A patch of protein surface that mixes acidic side chains with exposed greasy ones asks two things of a binder: cover the nonpolar parts, and find partners for the polar groups that lose their water in the process. The site on this target, an ArsR family transcriptional regulator from Sphingomonadales, posed that problem. All structures and binding outcomes described here were computed, not measured.

The target sequence: MIPPLALPIVRRAILDLLEEIGGEHNHDTLTLQLRSLGHRVAARDVAEQLLWLGGAGLVHAEALGPYTVARVLADGRDVATGQLTVEGVSRHRTGD

The starting design, a 64-residue minibinder: SRERRERLLGESADFLLARFPEIDVRNLSEEDVEELREAFEPFPEEEYGVDFDEVLEELRRRAA

A model of the two together, with the target as the first chain:
């Protein structure tokens, strides 16, 4: 379970990954990539956050058998690159 | 549908490759195949319409 305070950070990380790698990706693969970046997330939590991002209009999320698959939308890329700020997603960091 | 099946095969192959980055799909040992099969087994064929043999063939095709 992702702690509530970590949700905006995890959502940001998902958008950053999808913007960087492009294309369609499933929640299981994204979970492994998020873990390699240091996030403590379970696959079901990532699938839930993909659906949340879909509801926010930042990704297109879809159920495909056992997978939740997503690709980033224009607004999601704008959030990832710092052009748009959305409540519930940590803001873009420009190099600390 | 055929499109859905192809997407499921692709996503399953991606899932296995991500989980086992050190496995060389061009030189799969029987131990490698068994490891991939065990990781895939939670996805029962009856529910999703693809089985491990099909996913393994997709992995081999990508490596070719």
């Amino acid at each position: 379970m992702i702690p509530p305070l970590a949700l905006p950070i995890v959502r940001r990380a998902i958008l950053d990954l999808l913007e960087e790698i492009g294309g369609e990706h499933n929640h299981d693969t994204l979970t492994l990539q998020l873990r390699s970046l240091g996030h403590r997330v379970a696959a079901r939590d990532v699938a839930e956050q993909l659906l949340w991002l879909g509801g926010a209009g930042l990704v297109h999320a879809e159920a495909l058998g056992p997978y939740t698959v997503a690709r980033v939308l224009a607004d999601g890329r704008d959030v990832a690159t710092g052009q748009l700020t959305v409540e519930g997603v940590s803001r873009h960091r420009t190099g600390d | 549908s055929r499109e859905r099946r192809e997407r499921l095969l692709g996503e399953s192959a991606d899932f296995l490759l991500a989980r086992f980055p050190e496995i060389d799909v061009r030189n799969l040992s029987e131990e490698d195949v068994e490891e991939l099969r065990e990781a895939f087994e939670p996805f029962p064929e009856e529910e999703y319409g693809v089985d491990f043999d099909e996913v393994l063939e997709e992995l081999r095709r990508r490596a070719a």

The binder laid its first helix across the site. Its Arg4, Arg7 and Leu8 gathered around Leu64 on a target strand, and Arg7 formed salt bridges with the target's Glu24 and Glu62. The target's Tyr67 was surrounded by binder residues Leu8, Glu11, Ser12, Phe15 and Phe43. Further along, the binder's Phe15 and Arg19 met Asp28 on a target helix, while its loop residues Phe43 and Tyr48 covered the target's Pro66. Each trial mutated the best design so far, called the baseline.

Trial 1 changed Ala18 to Glu, Phe43 to Met and Glu45 to Gly. Predicted recognition of the target was poorer than in the baseline. Ala18, on the first helix, had only grazed the target's Thr29 and Leu32, Phe43 had rested on its Pro66 and Tyr67, and Glu45 in the loop had no lasting partner. The variant could not be placed reliably, and the three mutations were dropped without any one being singled out.

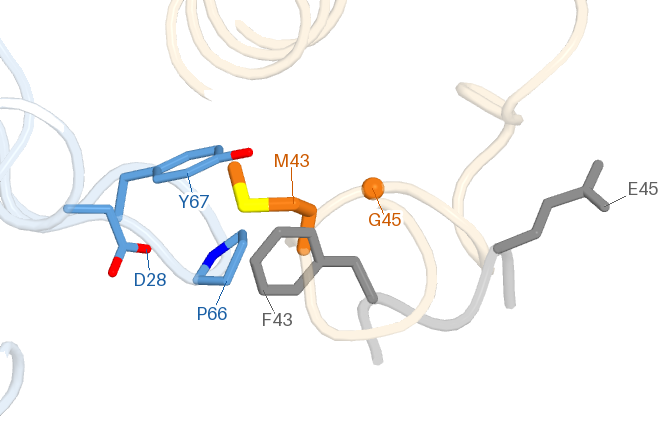
Phe43 to Met and Glu45 to Gly overlaid on the earlier pose, with old side chains in gray, new ones in orange and target Asp28, Pro66 and Tyr67 in blue. Only one of the repeated predictions is pictured each time, with dashes for its possible hydrogen bonds; some don't hold up in repeat predictions, and the text doesn't count them.

Carrying Phe43 to Arg, the design in trial 2 was predicted to be a far stronger binder than the baseline. The loop gave up its aromatic contact with the target's Pro66 and Tyr67, and the arginine found no steady partner in this model. Elsewhere, the binder's Phe15 gained contact with target Leu32. A positive charge may suit this acidic site, though the contacts hardly explain so large a gain. Arg43 was kept.

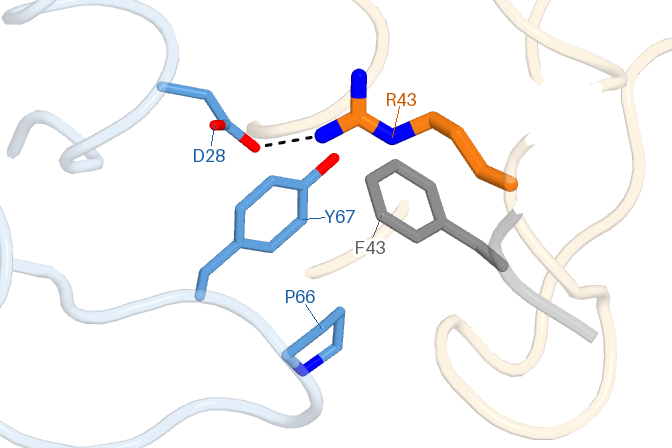
Phe43 to Arg, with target Asp28, Pro66 and Tyr67.

Trial 3 combined Arg7 to Asp with Glu11 to Pro, and for predicted binding the pair was very harmful. Arg7 had bridged the target's Glu24 and Glu62, and Glu11 had hydrogen bonded to its Asn26. No dependable complex emerged. Aspartate would face two like charges and proline tends to break helices, so either could have been responsible.

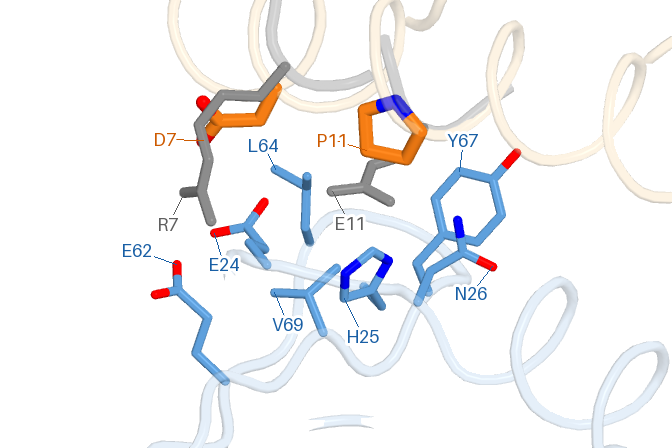
Arg7 to Asp and Glu11 to Pro on the earlier pose, near target Glu24, Asn26, Glu62 and Tyr67.

In trial 4, Ser12 became Thr, and the modelled grip on the target loosened sharply. The serine, on the first helix, had hydrogen bonded to the target's Tyr67. Threonine keeps the hydroxyl and adds only a methyl group, yet the binder's position became uncertain. The contacts offered no clear reason, and serine stayed.

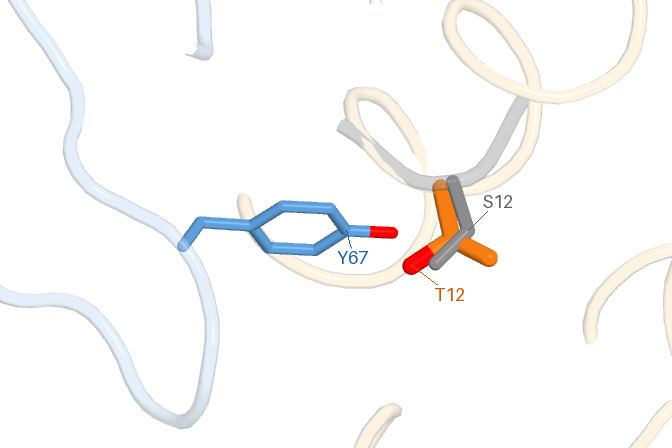
Ser12 to Thr on the earlier pose, beside target Tyr67.

Trial 5 examined Glu11 to Arg. Predicted binding was greatly diminished. Glu11 had sat close to the like charge of target Glu24, which made a positive residue look attractive. But it had also hydrogen bonded to the target's Asn26 and lain against Tyr67 and Val69. The much longer arginine perhaps could not fit among those neighbours, and it gave no convincing bound structure.

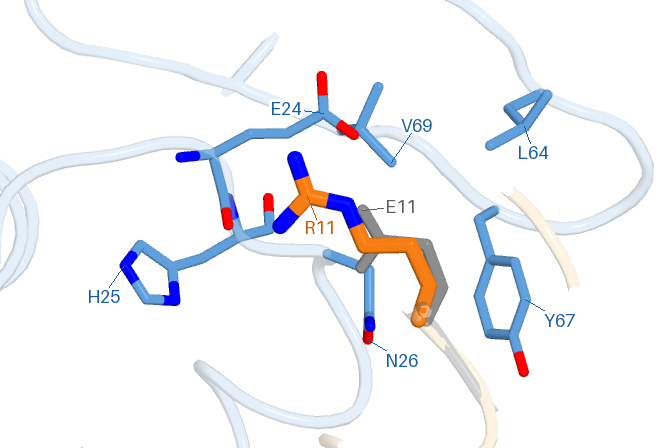
Glu11 to Arg on the earlier pose, among target Glu24, Asn26, Tyr67 and Val69.

In the trial 6 variant, with Glu11 to Asp and Glu47 to Asp, computed recognition was far poorer than in the baseline. The binder had no settled placement. Since Glu47 in the loop had made no regular contact, suspicion falls on position 11, where aspartate would keep the negative charge near target Glu24 while changing the reach toward Asn26.

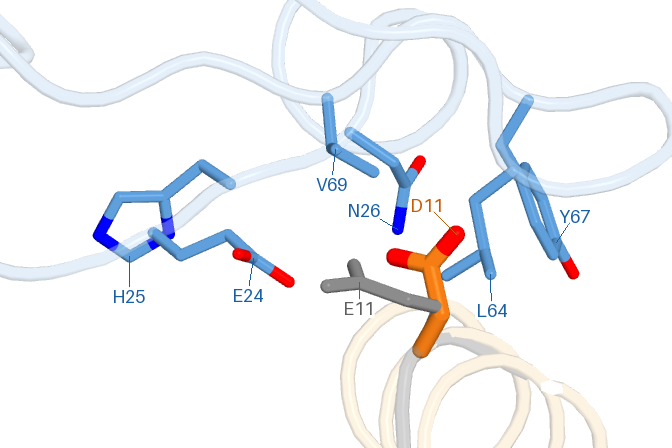
Glu11 to Asp on the earlier pose, with target Glu24, Asn26 and Tyr67.

With Arg4 to Leu, Arg7 to Asp and Tyr48 to Glu, the binder of trial 7 was expected to be much weaker than the baseline. Both arginines had leaned on the target's Leu64, Arg7 had supplied two salt bridges, and Tyr48 had covered target Pro66. No reliable pose remained. Removing two positive charges and adding two negative ones plausibly suited the acidic surface badly.

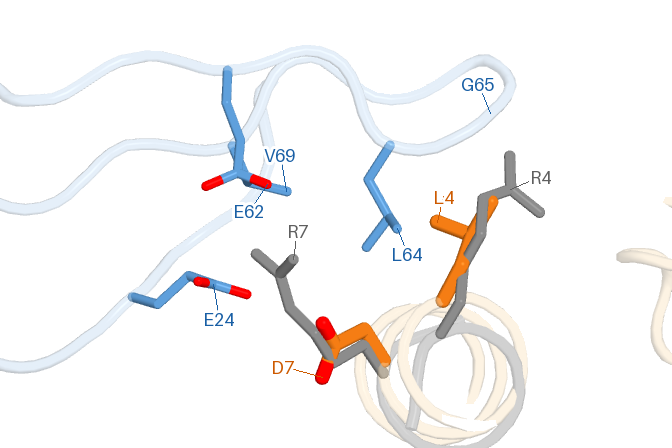
Arg4 to Leu and Arg7 to Asp on the earlier pose, facing target Glu24, Glu62 and Leu64.

Trial 8 made Leu8 to Glu, Arg19 to Ile and Arg43 to Gly, a set that was highly damaging to modelled binding. Leu8 had nestled against the target's Leu64 and Tyr67, Arg19 in this baseline touched its Leu32, and Arg43 had no fixed partner. Putting a carboxylate against nonpolar side chains is usually costly, but with three mutations and no trustworthy structure, the cause stayed open.

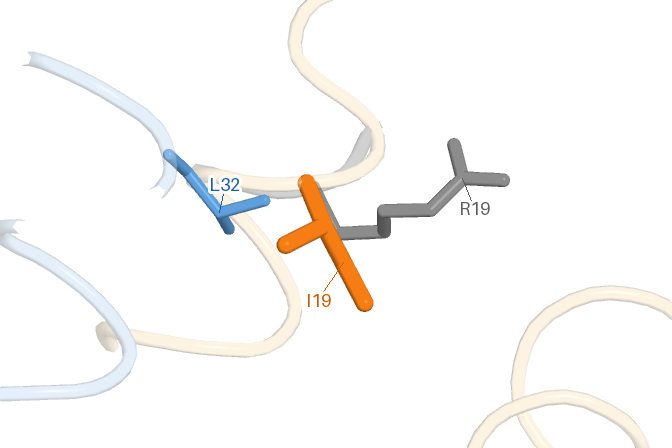
Arg19 to Ile on the earlier pose, next to target Leu32.

Trial 9 changed Arg7 to Lys, and the predicted grip slackened greatly. Arginine had paired with both Glu24 and Glu62 of the target while lying on Leu64, and with lysine the complex was no longer well defined. Charge alone therefore seemed insufficient. Arginine's broad guanidinium group can probably span two carboxylates in a way that a single amine cannot.

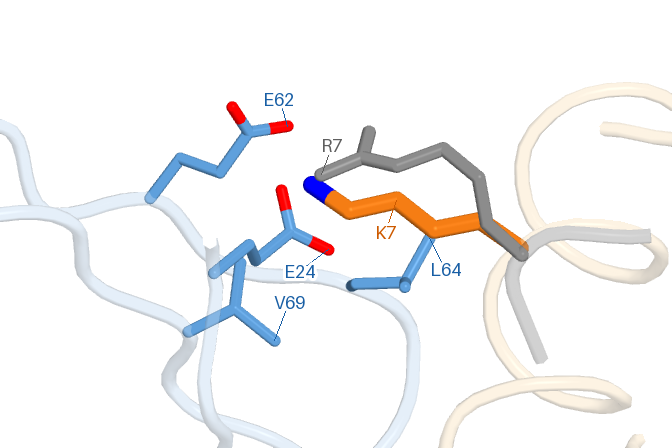
Arg7 to Lys on the earlier pose, with target Glu24, Glu62 and Leu64.

Trial 10 tested Glu11 to Asn. Computed binding was enhanced. Asparagine kept the hydrogen bonding to target Asn26 and the contact with Tyr67, gave up Val69, and formed a hydrogen bond to Glu24, which had previously faced a like charge. A compact neutral amide apparently turned a repulsion into an attraction, something the similarly sized aspartate would not do. Asn11 joined Arg43 in the baseline.

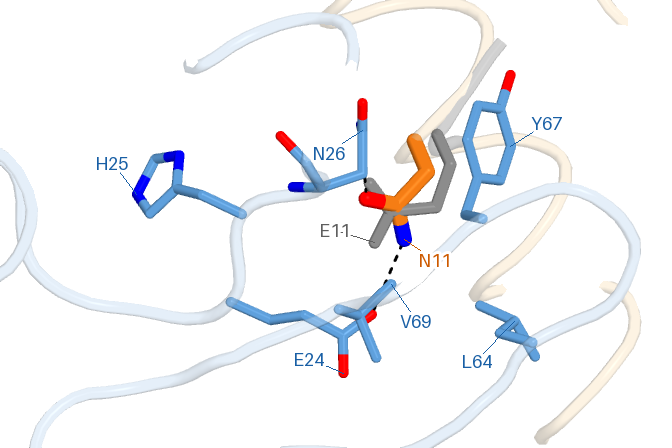
Glu11 to Asn, among target Glu24, Asn26, Tyr67 and Val69.

Trial 11 paired Ala18 to Ser with Tyr48 to Ile, and predicted recognition fell far below the baseline. Ala18 had merely brushed the target's Thr29 and Leu32, whereas Tyr48 had sat on its Pro66. Aromatic rings stack well on proline, so losing the ring is the likelier cause, although the variant could not be positioned well enough to check.

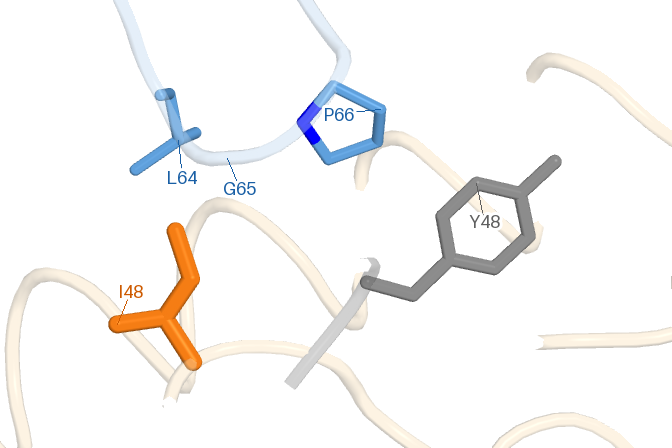
Tyr48 to Ile on the earlier pose, by target Leu64, Gly65 and Pro66.

Carrying Phe15 to Ala, the trial 12 design was predicted to bind far more weakly than the baseline. Phe15 had pressed against Asp28 and Leu32 on the target's helix, with its backbone hydrogen bonded to Thr29. A methyl group would leave most of that surface uncovered, which may be why no clear binding mode survived.

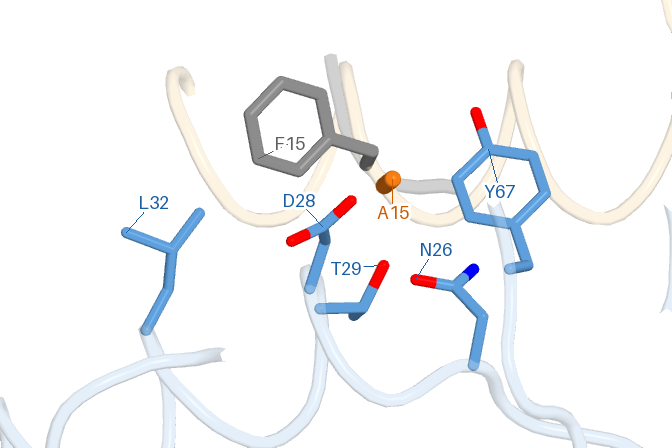
Phe15 to Ala on the earlier pose, with target Asp28, Thr29, Leu32 and Tyr67.

Trial 13 changed Pro42 to Glu, which was severely harmful to computed binding. Pro42, in the binder's second helix, had made no persistent contact with the target, so the contacts do not explain why the pose became unreliable. An indirect effect on the adjoining loop is possible. The baseline was unchanged.

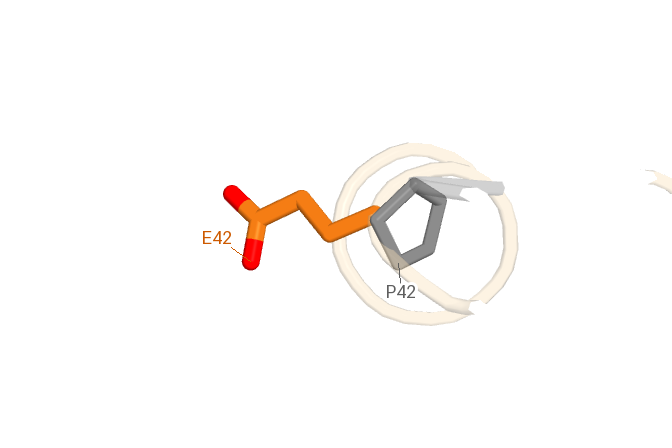
Pro42 to Glu on the earlier pose, with no target residue near enough to draw.

Trial 14 brought together Ser12 to Ile, Phe15 to His and Pro42 to Glu. The modelled grip tightened. Ile12 replaced serine's hydrogen bond to target Tyr67 with nonpolar contact, while His15 now both touched and hydrogen bonded to that tyrosine. His15 also retained the contacts with the target's Asp28 and Thr29, though not Leu32, and Glu42 had no steady partner. Elsewhere, binder Arg4 gained a salt bridge to Glu62 and a hydrogen bond to the backbone of Ala63, and binder Tyr48 reached Tyr67.

Positions 12 and 15 may have traded polar and nonpolar roles, but no single mutation can take the credit. All three were carried forward, including one that had done badly alone.

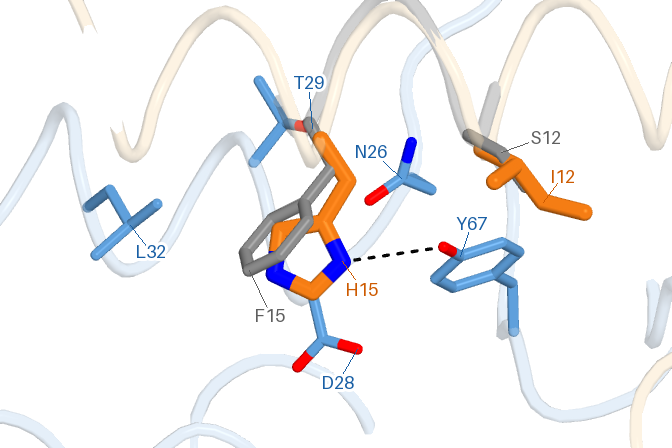
Ser12 to Ile and Phe15 to His, with target Asp28, Thr29 and Tyr67.

Trial 15 examined Leu8 to Met with Asp14 to Glu. Predicted binding improved. Methionine lay on the target's Leu64 and Tyr67, as leucine had. On the same helix, Asp14 had scarcely reached the target, while the longer glutamate hydrogen bonded to its His25 and rested against His25 and Thr29. The binder's Arg4 lost its two new polar contacts. Both mutations entered the baseline, with their separate effects unresolved by this trial.

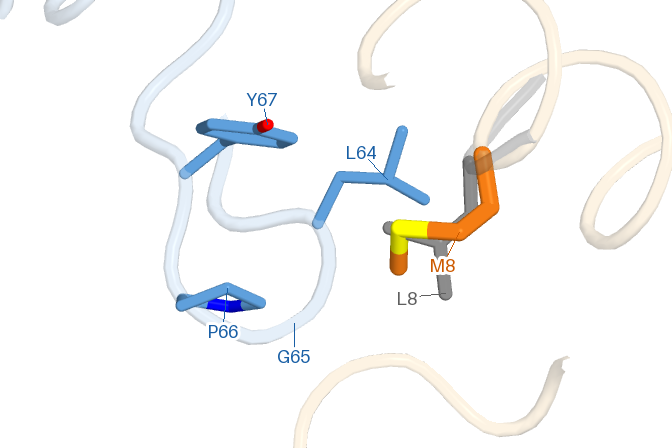
Leu8 to Met, beside target Leu64, Pro66 and Tyr67.

In trial 16's Arg4 to Tyr variant, modelled recognition was much poorer than in the baseline. Arg4, near the start of the first helix, had only been leaning on target Leu64, yet the tyrosine version lacked a credible pose. A flexible, positive side chain may suit this spot near the target's Glu62 better than a rigid ring.

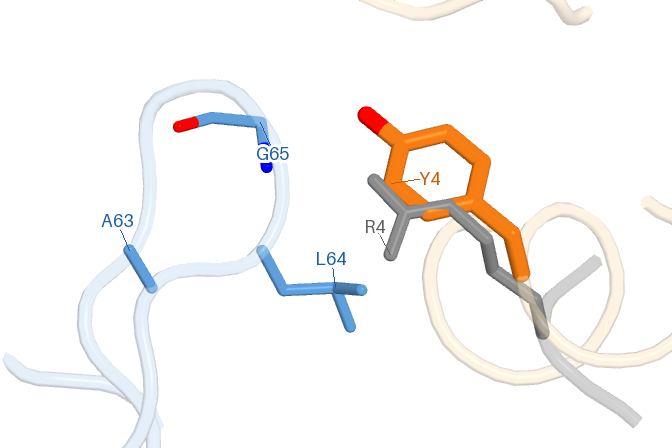
Arg4 to Tyr, with target Ala63, Leu64 and Gly65.

With Glu14 to Arg, the binder of trial 17 was expected to be far weaker than the baseline. Glutamate had engaged the target's His25 and Thr29, and with arginine the binder could not be located with any assurance. The extra bulk or the reversed charge could have been at fault.

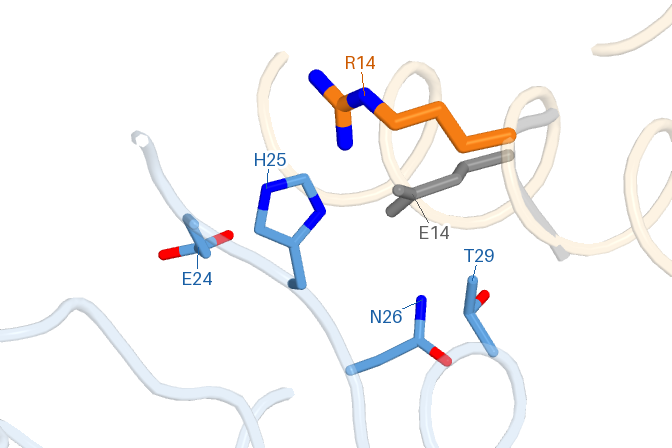
Glu14 to Arg on the earlier pose, near target Glu24, His25, Asn26 and Thr29.

Trial 18 made Asn11 to Glu, Glu14 to Gln and Glu45 to Gly, and for predicted binding the combination was very harmful. Glu11 again put a negative charge beside target Glu24. Gln14 exchanged the hydrogen bond to target His25 for bonds to Asn26, Thr29 and the backbone of Glu24, while position 45 remained without a steady contact. The binder's His15 also lost its packing against Tyr67. The restored repulsion is a likely contributor, given trial 10, and the new hydrogen bonds did not rescue the design.

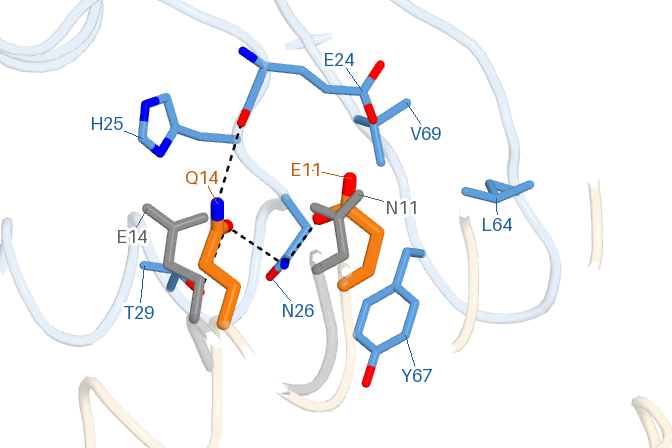
Asn11 to Glu and Glu14 to Gln, with target Glu24, His25, Asn26, Thr29 and Tyr67.

Trial 19 returned Glu14 to Asp, and the computed grip neither tightened nor loosened appreciably. The shorter side chain lost the hydrogen bond to target His25 and only skimmed the surface, while the binder's Ala18 gained contact with Leu32. That bond thus seemed dispensable, which points to Met8 as the likelier source of the gain in trial 15. The baseline kept Glu14.

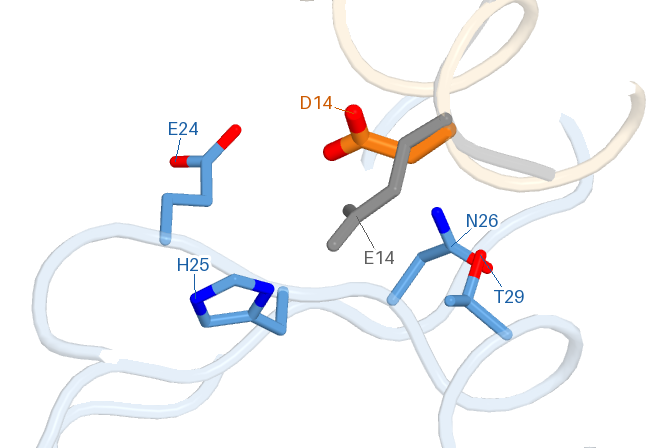
Glu14 to Asp, with target Glu24, His25, Asn26 and Thr29.

The best design was therefore the one from trial 15, with a confidently modelled interface and far better predicted binding than the start. It carried Leu8 to Met, Glu11 to Asn, Ser12 to Ile, Asp14 to Glu, Phe15 to His, Pro42 to Glu and Phe43 to Arg. In its model, Arg43 did have partners, forming a salt bridge with the target's Asp28 and lying against Pro66.

Its sequence: SRERRERMLGNIAEHLLARFPEIDVRNLSEEDVEELREAFEERPEEEYGVDFDEVLEELRRRAA

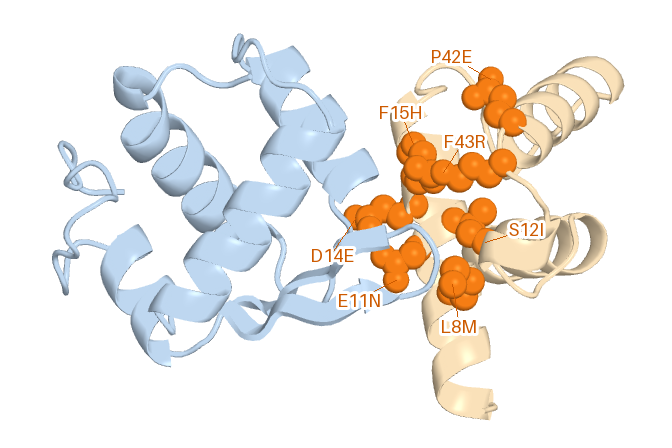
The whole final complex, with the target in pale blue, the binder in pale orange and side chains that differ from the start as orange spheres.

Against this target, the predictions favored a helix that covers Leu64 and Tyr67 while answering the acids beside them. On the binder, that meant arginine at position 7 to span the target's Glu24 and Glu62, and a small neutral amide at 11 to hydrogen bond with its Glu24 and Asn26. It also meant a nonpolar residue at 8, preferably methionine, and isoleucine at 12 alongside histidine at 15 to enclose the target's Tyr67, a pairing tested only together with Glu42. Arginines at 4 and 43, either acid at 14, and tyrosine at 48 over the target's Pro66 completed the preferred interface.

The predictions disfavored replacing the binder's Arg7, even with lysine, putting a charge of either sign at 11, cutting away the ring at 15, and placing tyrosine at 4 or arginine at 14. Thr12 and Glu42 each fared badly as single mutations, although Glu42 later belonged to an improved design, so a residue is best judged together with the sequence around it.